A methionine exposed on a strand of the target, a cupin from an uncultured Caudovirales phage, lay under both contacting helices of an 88-residue minibinder. All structures here were modelled, and every effect on binding is a prediction drawn from them, not a measurement.

Target sequence: MQANPITPAHSFNYGGARVNIYHANKGTGLPSHTHDYDHATFCTAGACIVRTAKVTAMITKDSQPLNLIGKEWHELEALEDGTVFVNIFAEGKY

Starting binder: SKYEMAKRELKGLINVLGKAIKIAKEAIVEKNPEKKASKRRIAKAALEFVVKMLKMLEENFDLSEKELKKLLKQVKENIEELKELIKN

Modelled complex:
Amino acid sequence: MQANPITPAHSFNYGGARVNIYHANKGTGLPSHTHDYDHATFCTAGACIVRTAKVTAMITKDSQPLNLIGKEWHELEALEDGTVFVNIFAEGKY
Amino acid sequence: SKYEMAKRELKGLINVLGKAIKIAKEAIVEKNPEKKASKRRIAKAALEFVVKMLKMLEENFDLSEKELKKLLKQVKENIEELKELIKN
């Protein structure tokens, strides 16, 4: 299933990494995509489903951050209004 | 393959249900009304997601293979358990 796409509420760079913070309503999120680098994803409010080629997991504010491996597809969908999740992109050497 | 994809998806649903069931059980004993309501909403939302995904899998994959039937049975049993935990 694909969520209705959203863009970050806040974005900034810190120490060579990009941080994107999303505020999501139920059924919105990040449709399936792939990129060349890893990023961490975690939830600070509400709940999300994260799906990858290997796993489907629900994350909440009590969950450990997920490391999402580069070159593998993944998607994220918020399960309720008021969900907040964060992506941190670790820019590696090419 | 479609078989490996269906197997992986069913295992994913079991994983989500396991977490949702844990949260629902935590909600039952939660004394703070706001935290209890939040846990119940999250468990209910996870149930809705799983039911929607299971319907998609049943409509689009052949789940008659023996291992897939076992996983499907487990998903359905966990769905019923979660429903009972969040009833009301």
């Amino acid at each position: 299933m694909q969520a209705n796409p959203i863009t970050p509420a806040h974005s900034f760079n810190y120490g060579g990494a990009r941080v994107n913070i999303y505020h999501a309503n139920k059924g919105t999120g990040l449709p399936s995509h792939t990129h060349d680098y890893d990023h961490a994803t975690f939830c600070t409010a509400g709940a999300c489903i994260v799906r990858t080629a290997k796993v489907t997991a629900m994350i909440t504010k009590d969950s450990q951050p997920l490391n999402l491996i580069g070159k593998e597809w993944h998607e994220l969908e918020a399960l309720e209004d008021g969900t907040v999740f964060v992506n941190i992109f670790a820019e590696g050497k090419y | 393959s479609k078989y490996e994809m269906a197997k992986r998806e069913l295992k994913g649903l079991i994983n989500v249900l396991g977490k949702a069931i844990k949260i629902a059980k935590e909600a039952i004993v939660e004394k703070n009304p706001e935290k209890k309501a939040s846990k119940r909403r999250i468990a209910k939302a996870a149930l809705e997601f799983v039911v929607k995904m299971l319907k998609m899998l049943e409509e689009n994959f052949d789940l008659s293979e023996k291992e897939l039937k076992k996983l499907l049975k487990q998903v359905k049993e966990n769905i019923e358990e979660l429903k009972e935990l969040i009833k009301n």

That methionine, target M58, met binder K19 from helix 1 and I42 and A46 from helix 2. Binder V16 and F49 covered target I49, while salt bridges reached target K26, R51 and E80. Below, residues belong to the binder unless marked as the target's.

Our calculations indicated that E9T with F49R disfavored complex formation. E9 had paired with target R51, and F49 had rested against target I49 and R51. The mutant could not be placed reliably, perhaps because it removed an acid and added a positive charge beside that arginine.

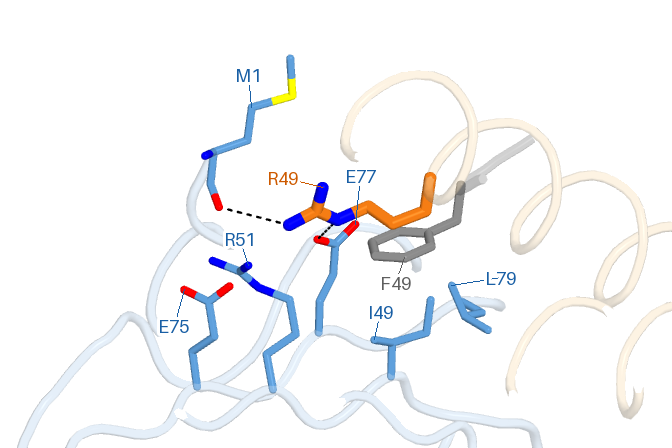
F49R near target I49, R51 and L79, with the old side chain gray, the new one orange and target residues blue. The close-ups each come from a single predicted structure, whose polar contacts are dashed; the discussion ignores those that don't recur across predictions.

The F49S and K52I mutant was predicted to lose much of the starting affinity, and its position was uncertain. K52, on helix 2, had only grazed target E77, so stripping the aromatic cover from target I49 seemed the likelier cause.

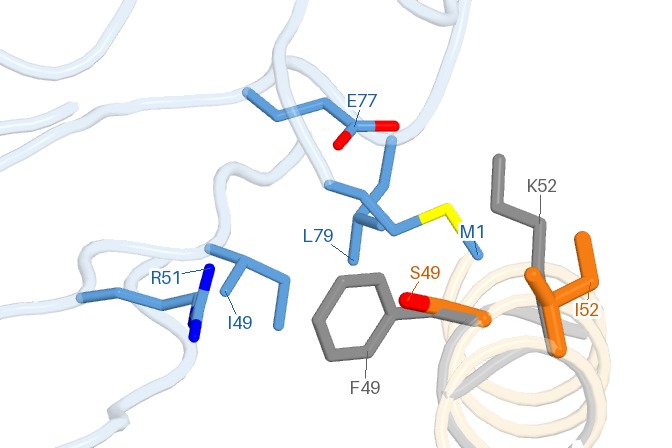
F49S and K52I laid onto the earlier pose, near target I49, R51 and E77.

When N15Y and A46L were introduced, predicted binding weakened sharply. N15 had hydrogen-bonded to the backbone of target T56, and A46 had sat against target M58. No dependable complex emerged, and either larger side chain may have crowded a close approach.

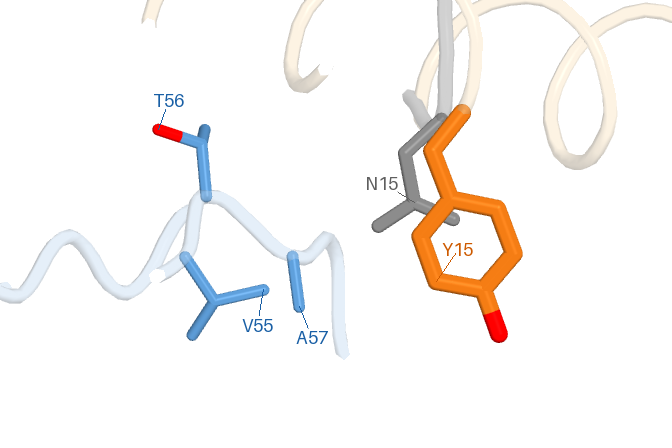
N15Y laid onto the earlier pose, beside target V55, T56 and A57.

The R8I and V16M mutant bound far worse in the model, with no settled placement. On helix 1, R8 had touched target A53 and K54, hydrogen-bonding to the former's backbone, and V16 had fitted against target I49, T56 and A57. Isoleucine cannot make that bond, and methionine may have been too long.

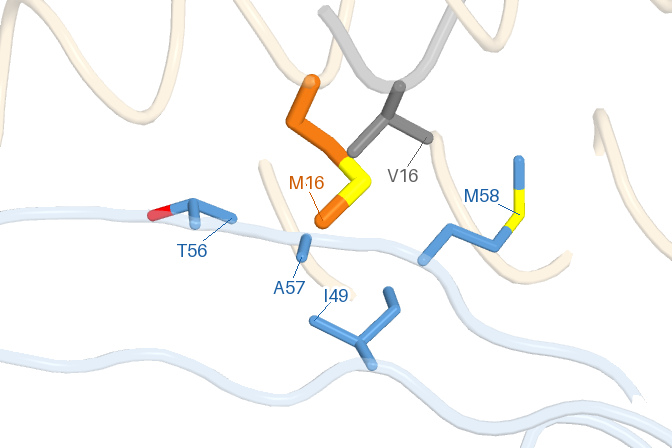
V16M among target I49, T56, A57 and M58.

Calculations indicated that R8A with K35E favored complex formation, making this the best design so far. A8 gave up the backbone bond and only brushed target A53 and K54, while position 35, on helix 2, had no steady partner before or after. Elsewhere, S38 gained a hydrogen bond to target E80, K19 reached target T60 and I42 reached target G46. The mutated residues' own contacts did not explain the gain.

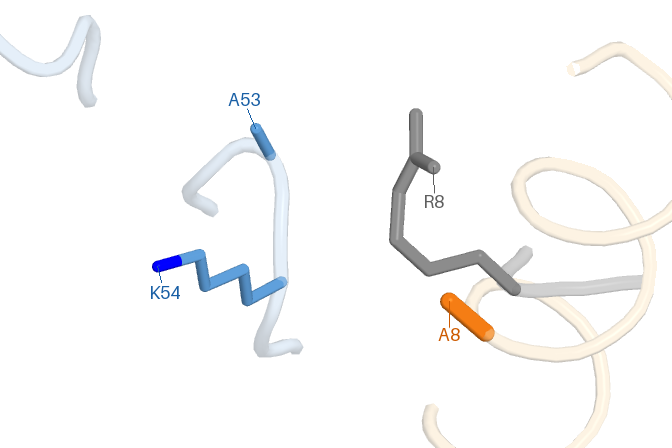
R8A beside target A53 and K54.

Built on that design, the K19M and R41N mutant lost a great deal of predicted affinity. K19 had lain across target M58 and T60 and hydrogen-bonded to target S63, while R41, on helix 2, had paired with target E80. The docking became unreliable, plausibly in part because short, neutral asparagine could not replace that salt bridge.

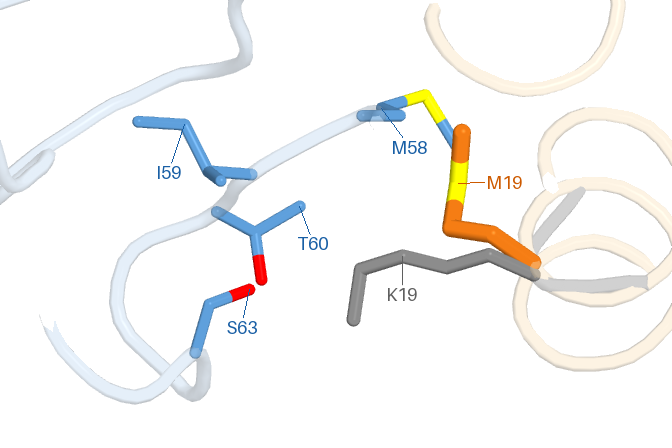
K19M laid onto the earlier pose, near target M58, T60 and S63.

With N15H and A45M introduced, computed binding fell steeply and no clear arrangement remained. Histidine may have failed to reproduce the bond from N15 to the target T56 backbone, though methionine could also have disturbed the contact A45 had made with target L79.

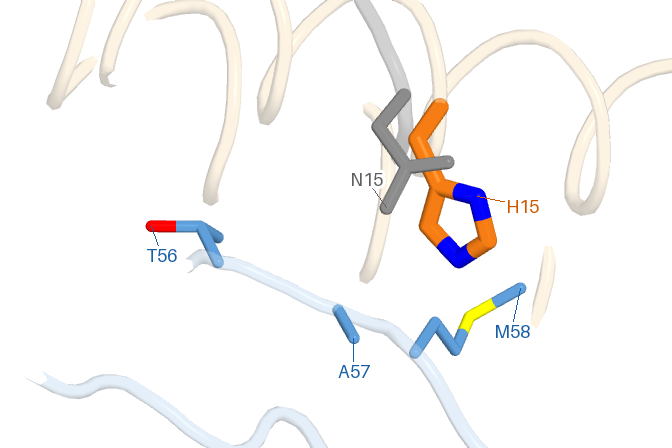
N15H beside target T56, A57 and M58.

The S38E and A45R mutant was predicted to bind better and became the best design so far. Position 38 traded its hydrogen bond to target E80 for a salt bridge with target K61, which E35 now joined. R45 kept the contact with target L79, despite approaching the like charge of target K26, while K19 and I42 lost some loop contacts. The paired acids may have outweighed those costs, but neither mutation was tested alone.

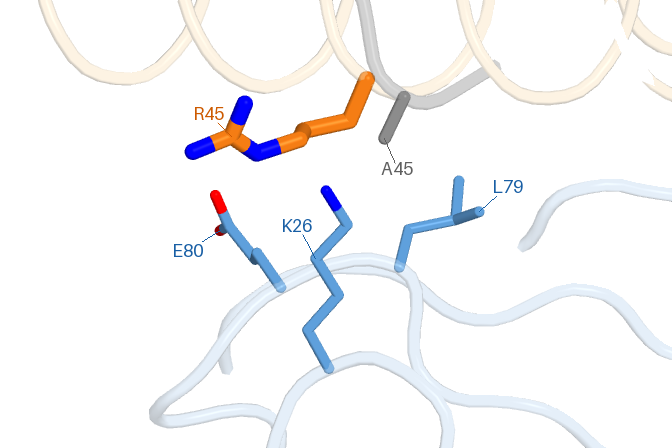
A45R among target K26, L79 and E80.

Our calculations indicated that K19I with A20S disfavored binding relative to this new design. I19 stayed against target M58 but lost the bond to target S63, and position 20 still only skimmed target M58. I42 gained target T60 while V16 lost target T56 and A57, suggesting that helix 1 had shifted unfavorably.

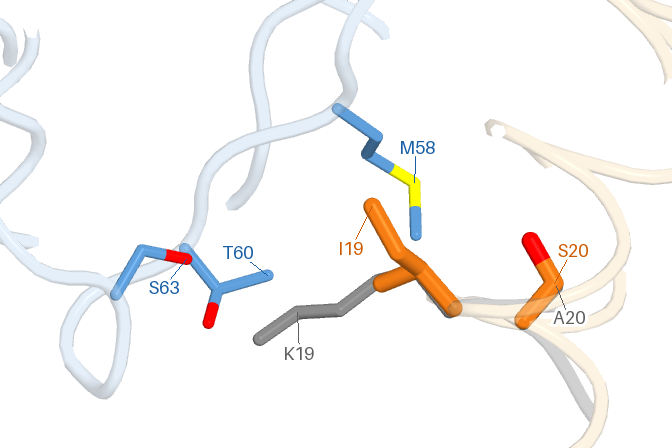
K19I and A20S near target M58, T60 and S63.

The G12T and E48W mutant suffered a large loss of computed affinity and had no trustworthy placement. G12, on helix 1, had lightly touched target T56, perhaps leaving no room for a branched side chain. On helix 2, tryptophan removed the charge that had paired E48 with target K26.

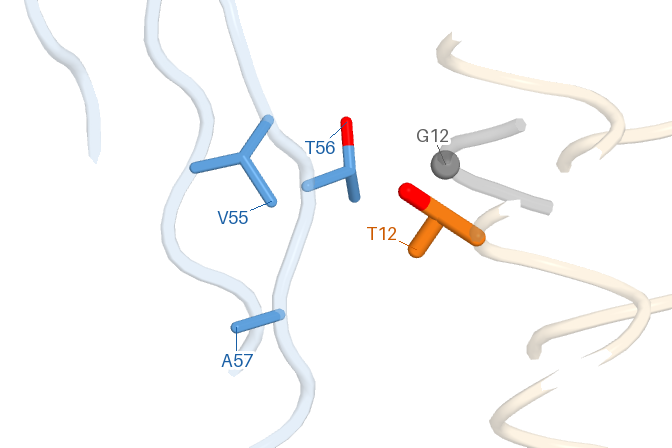
G12T facing target V55, T56 and A57.

When E9Q and K19S were introduced, predicted binding stayed about the same, and neither was kept. Q9 replaced the salt bridge to target R51 with a hydrogen bond. S19 lost target S63 and scarcely reached target M58, and E38 came near the like charge of target E80. Neither the charge at 9 nor the long lysine at 19 appeared essential.

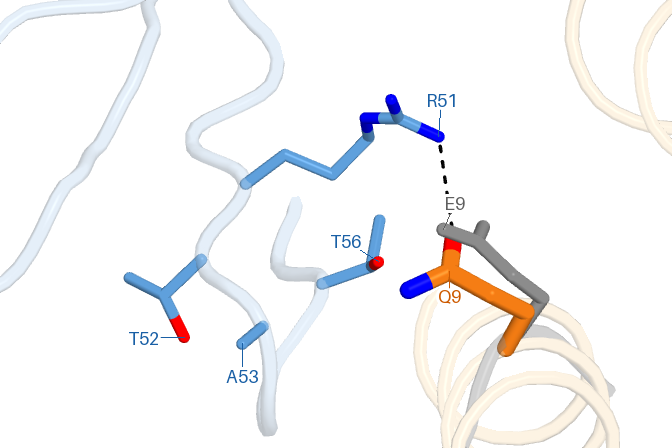
E9Q near target R51, T52, A53 and T56.

The N15Y and F49V mutant was modelled to bind far worse, without a well-defined complex. Tyrosine again put a ring where N15 had met the target T56 backbone, and valine was probably too short to span target I49 and L79 as F49 had.

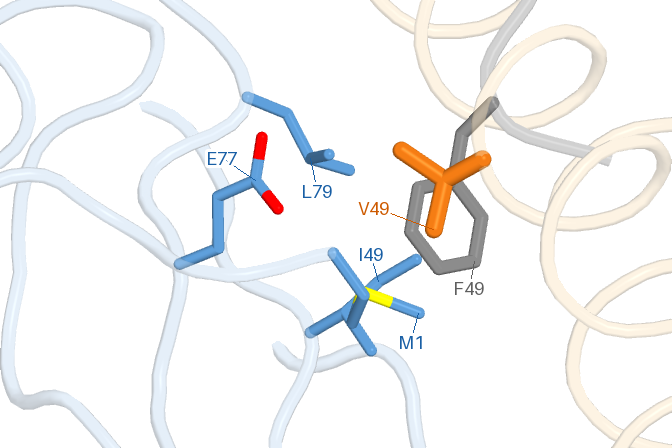
F49V near target I49, E77 and L79.

Calculations indicated that R41Y with F49L strongly disfavored complex formation, leaving the binder's position in doubt. Tyrosine could not preserve the salt bridge to target E80. Leucine, although hydrophobic, lacked the flat face that F49 had offered target I49 and L79. Either loss could have been responsible.

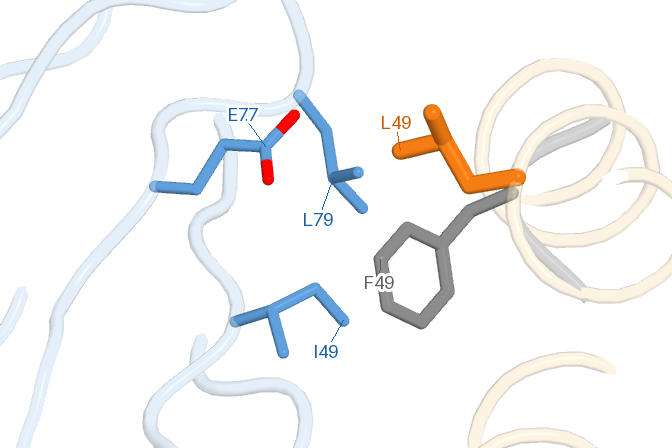
F49L laid onto the earlier pose, near target I49, E77 and L79.

The A20M and F49Y mutant lost affinity heavily in the prediction. Y49 retained the contacts with target I49 and L79, and K52 gained a salt bridge to target E77. M20 pressed on target M58, which alanine had hardly reached, while K19 lost target M58 and S63 and V16 lost target A57. The added bulk may have pushed helix 1 away.

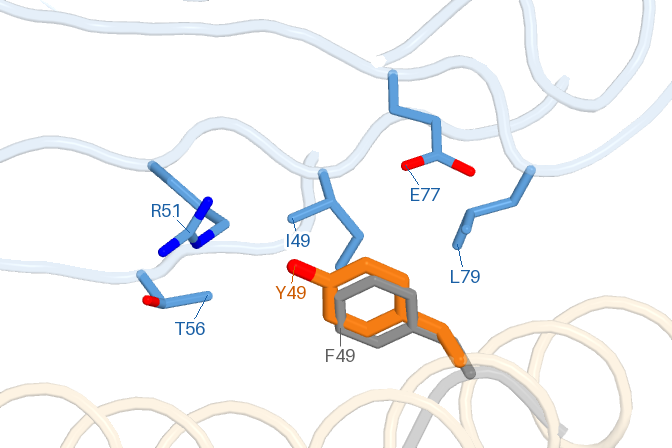
F49Y among target I49, R51, T56, E77 and L79.

Introducing E9D and V16Q greatly weakened predicted binding, and no reliable fit was found. Aspartate shortened the acid that had reached target R51, and glutamine put a polar amide where valine had covered target I49. Since position 9 had tolerated glutamine, V16Q was the stronger suspect.

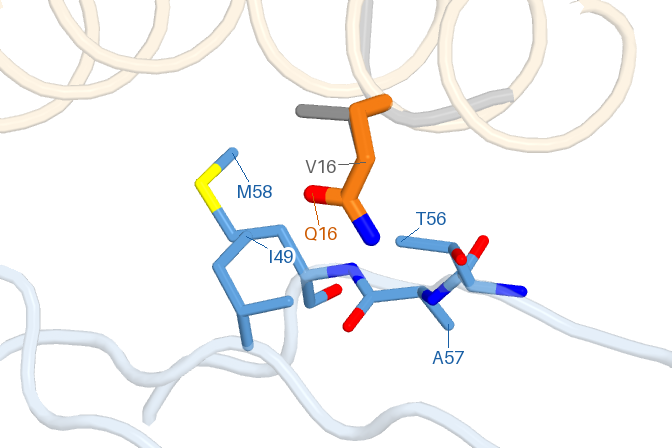
V16Q laid onto the earlier pose, near target I49, T56, A57 and M58.

The A8R and F49Y mutant bound better in the model and became the best design so far. Where alanine had barely reached target A53, the restored arginine lay against it and regained the backbone hydrogen bond. Y49 covered target I49 and L79 as phenylalanine had. The credit could not be divided, but the result pointed to A20M as the problem in the earlier tyrosine mutant.

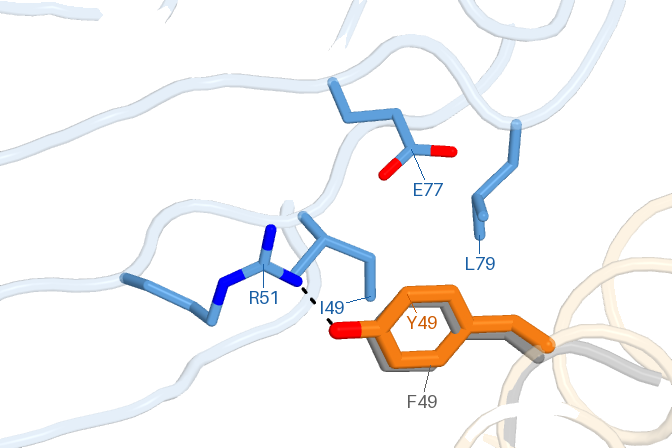
F49Y beside target I49, R51, E77 and L79.

Our calculations indicated that V16L with E35D strongly disfavored the complex. L16 still touched target I49, but D35 lost the salt bridge to target K61. Aspartate was probably too short, and leucine may have fitted less well, although its contacts did not show this.

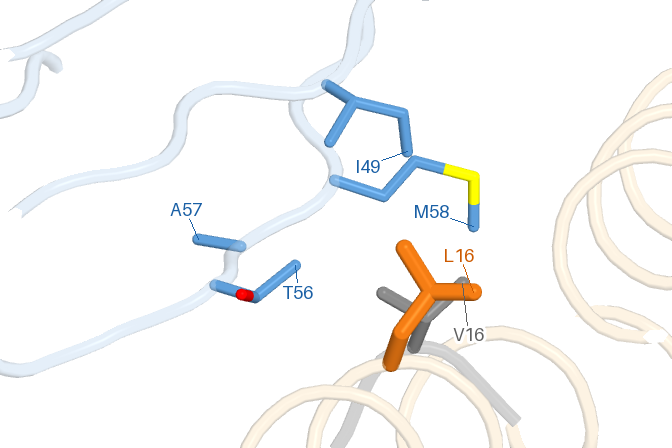
V16L among target I49, T56, A57 and M58.

The A20W and Y49F mutant was predicted to lose much of its affinity and could not be docked with confidence. Phenylalanine had already served against target I49 and L79, as tyrosine did, so the likelier cause was a large indole replacing the alanine at the edge of target M58.

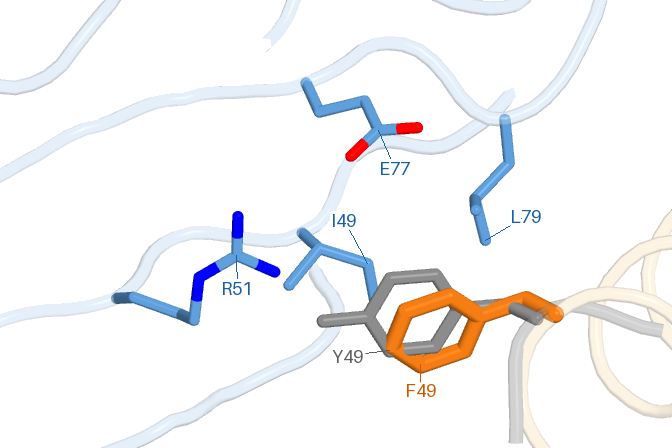
Y49F laid onto the earlier pose, near target I49, R51, E77 and L79.

The best design overall was therefore the A8R and F49Y mutant, which differed from the start by K35E, S38E, A45R and F49Y. Its interface was modelled with confidence, and its predicted binding was far better than that of the start.

Final binder: SKYEMAKRELKGLINVLGKAIKIAKEAIVEKNPEEKAEKRRIAKRALEYVVKMLKMLEENFDLSEKELKKLLKQVKENIEELKELIKN

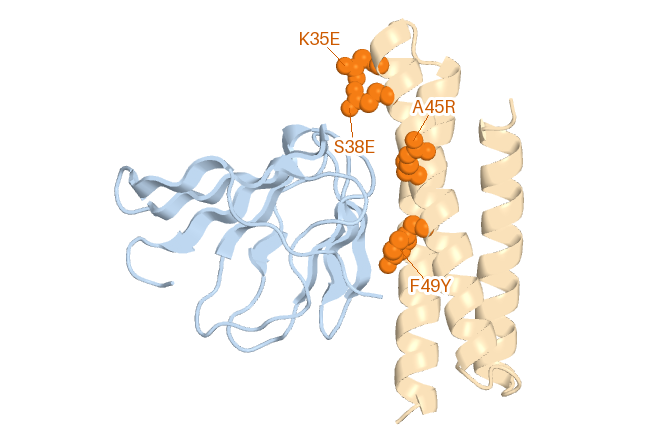
The whole final complex, with the target pale blue, the binder pale orange and side chains that differ from the start as orange spheres.

The predictions favored a closely fitted hydrophobic center: tyrosine or phenylalanine at 49 over target I49 and L79, valine at 16 against target I49, and I42 and a small A46 on target M58. Around it, they favored glutamates at 35 and 38 for target K61, R41 for target E80, E48 for target K26, and hydrogen bonds from N15 and R8 to the target backbone. Position 45 accepted arginine, and positions 8, 9 and 19 allowed some substitutions. Because mutations came in pairs, the things to avoid remained inferences: added bulk at 12, 20 or 46, rings at 15, longer or polar side chains at 16, nonaromatic residues at 49, and shortening or neutralizing the charged side chains at 35, 41 and 48.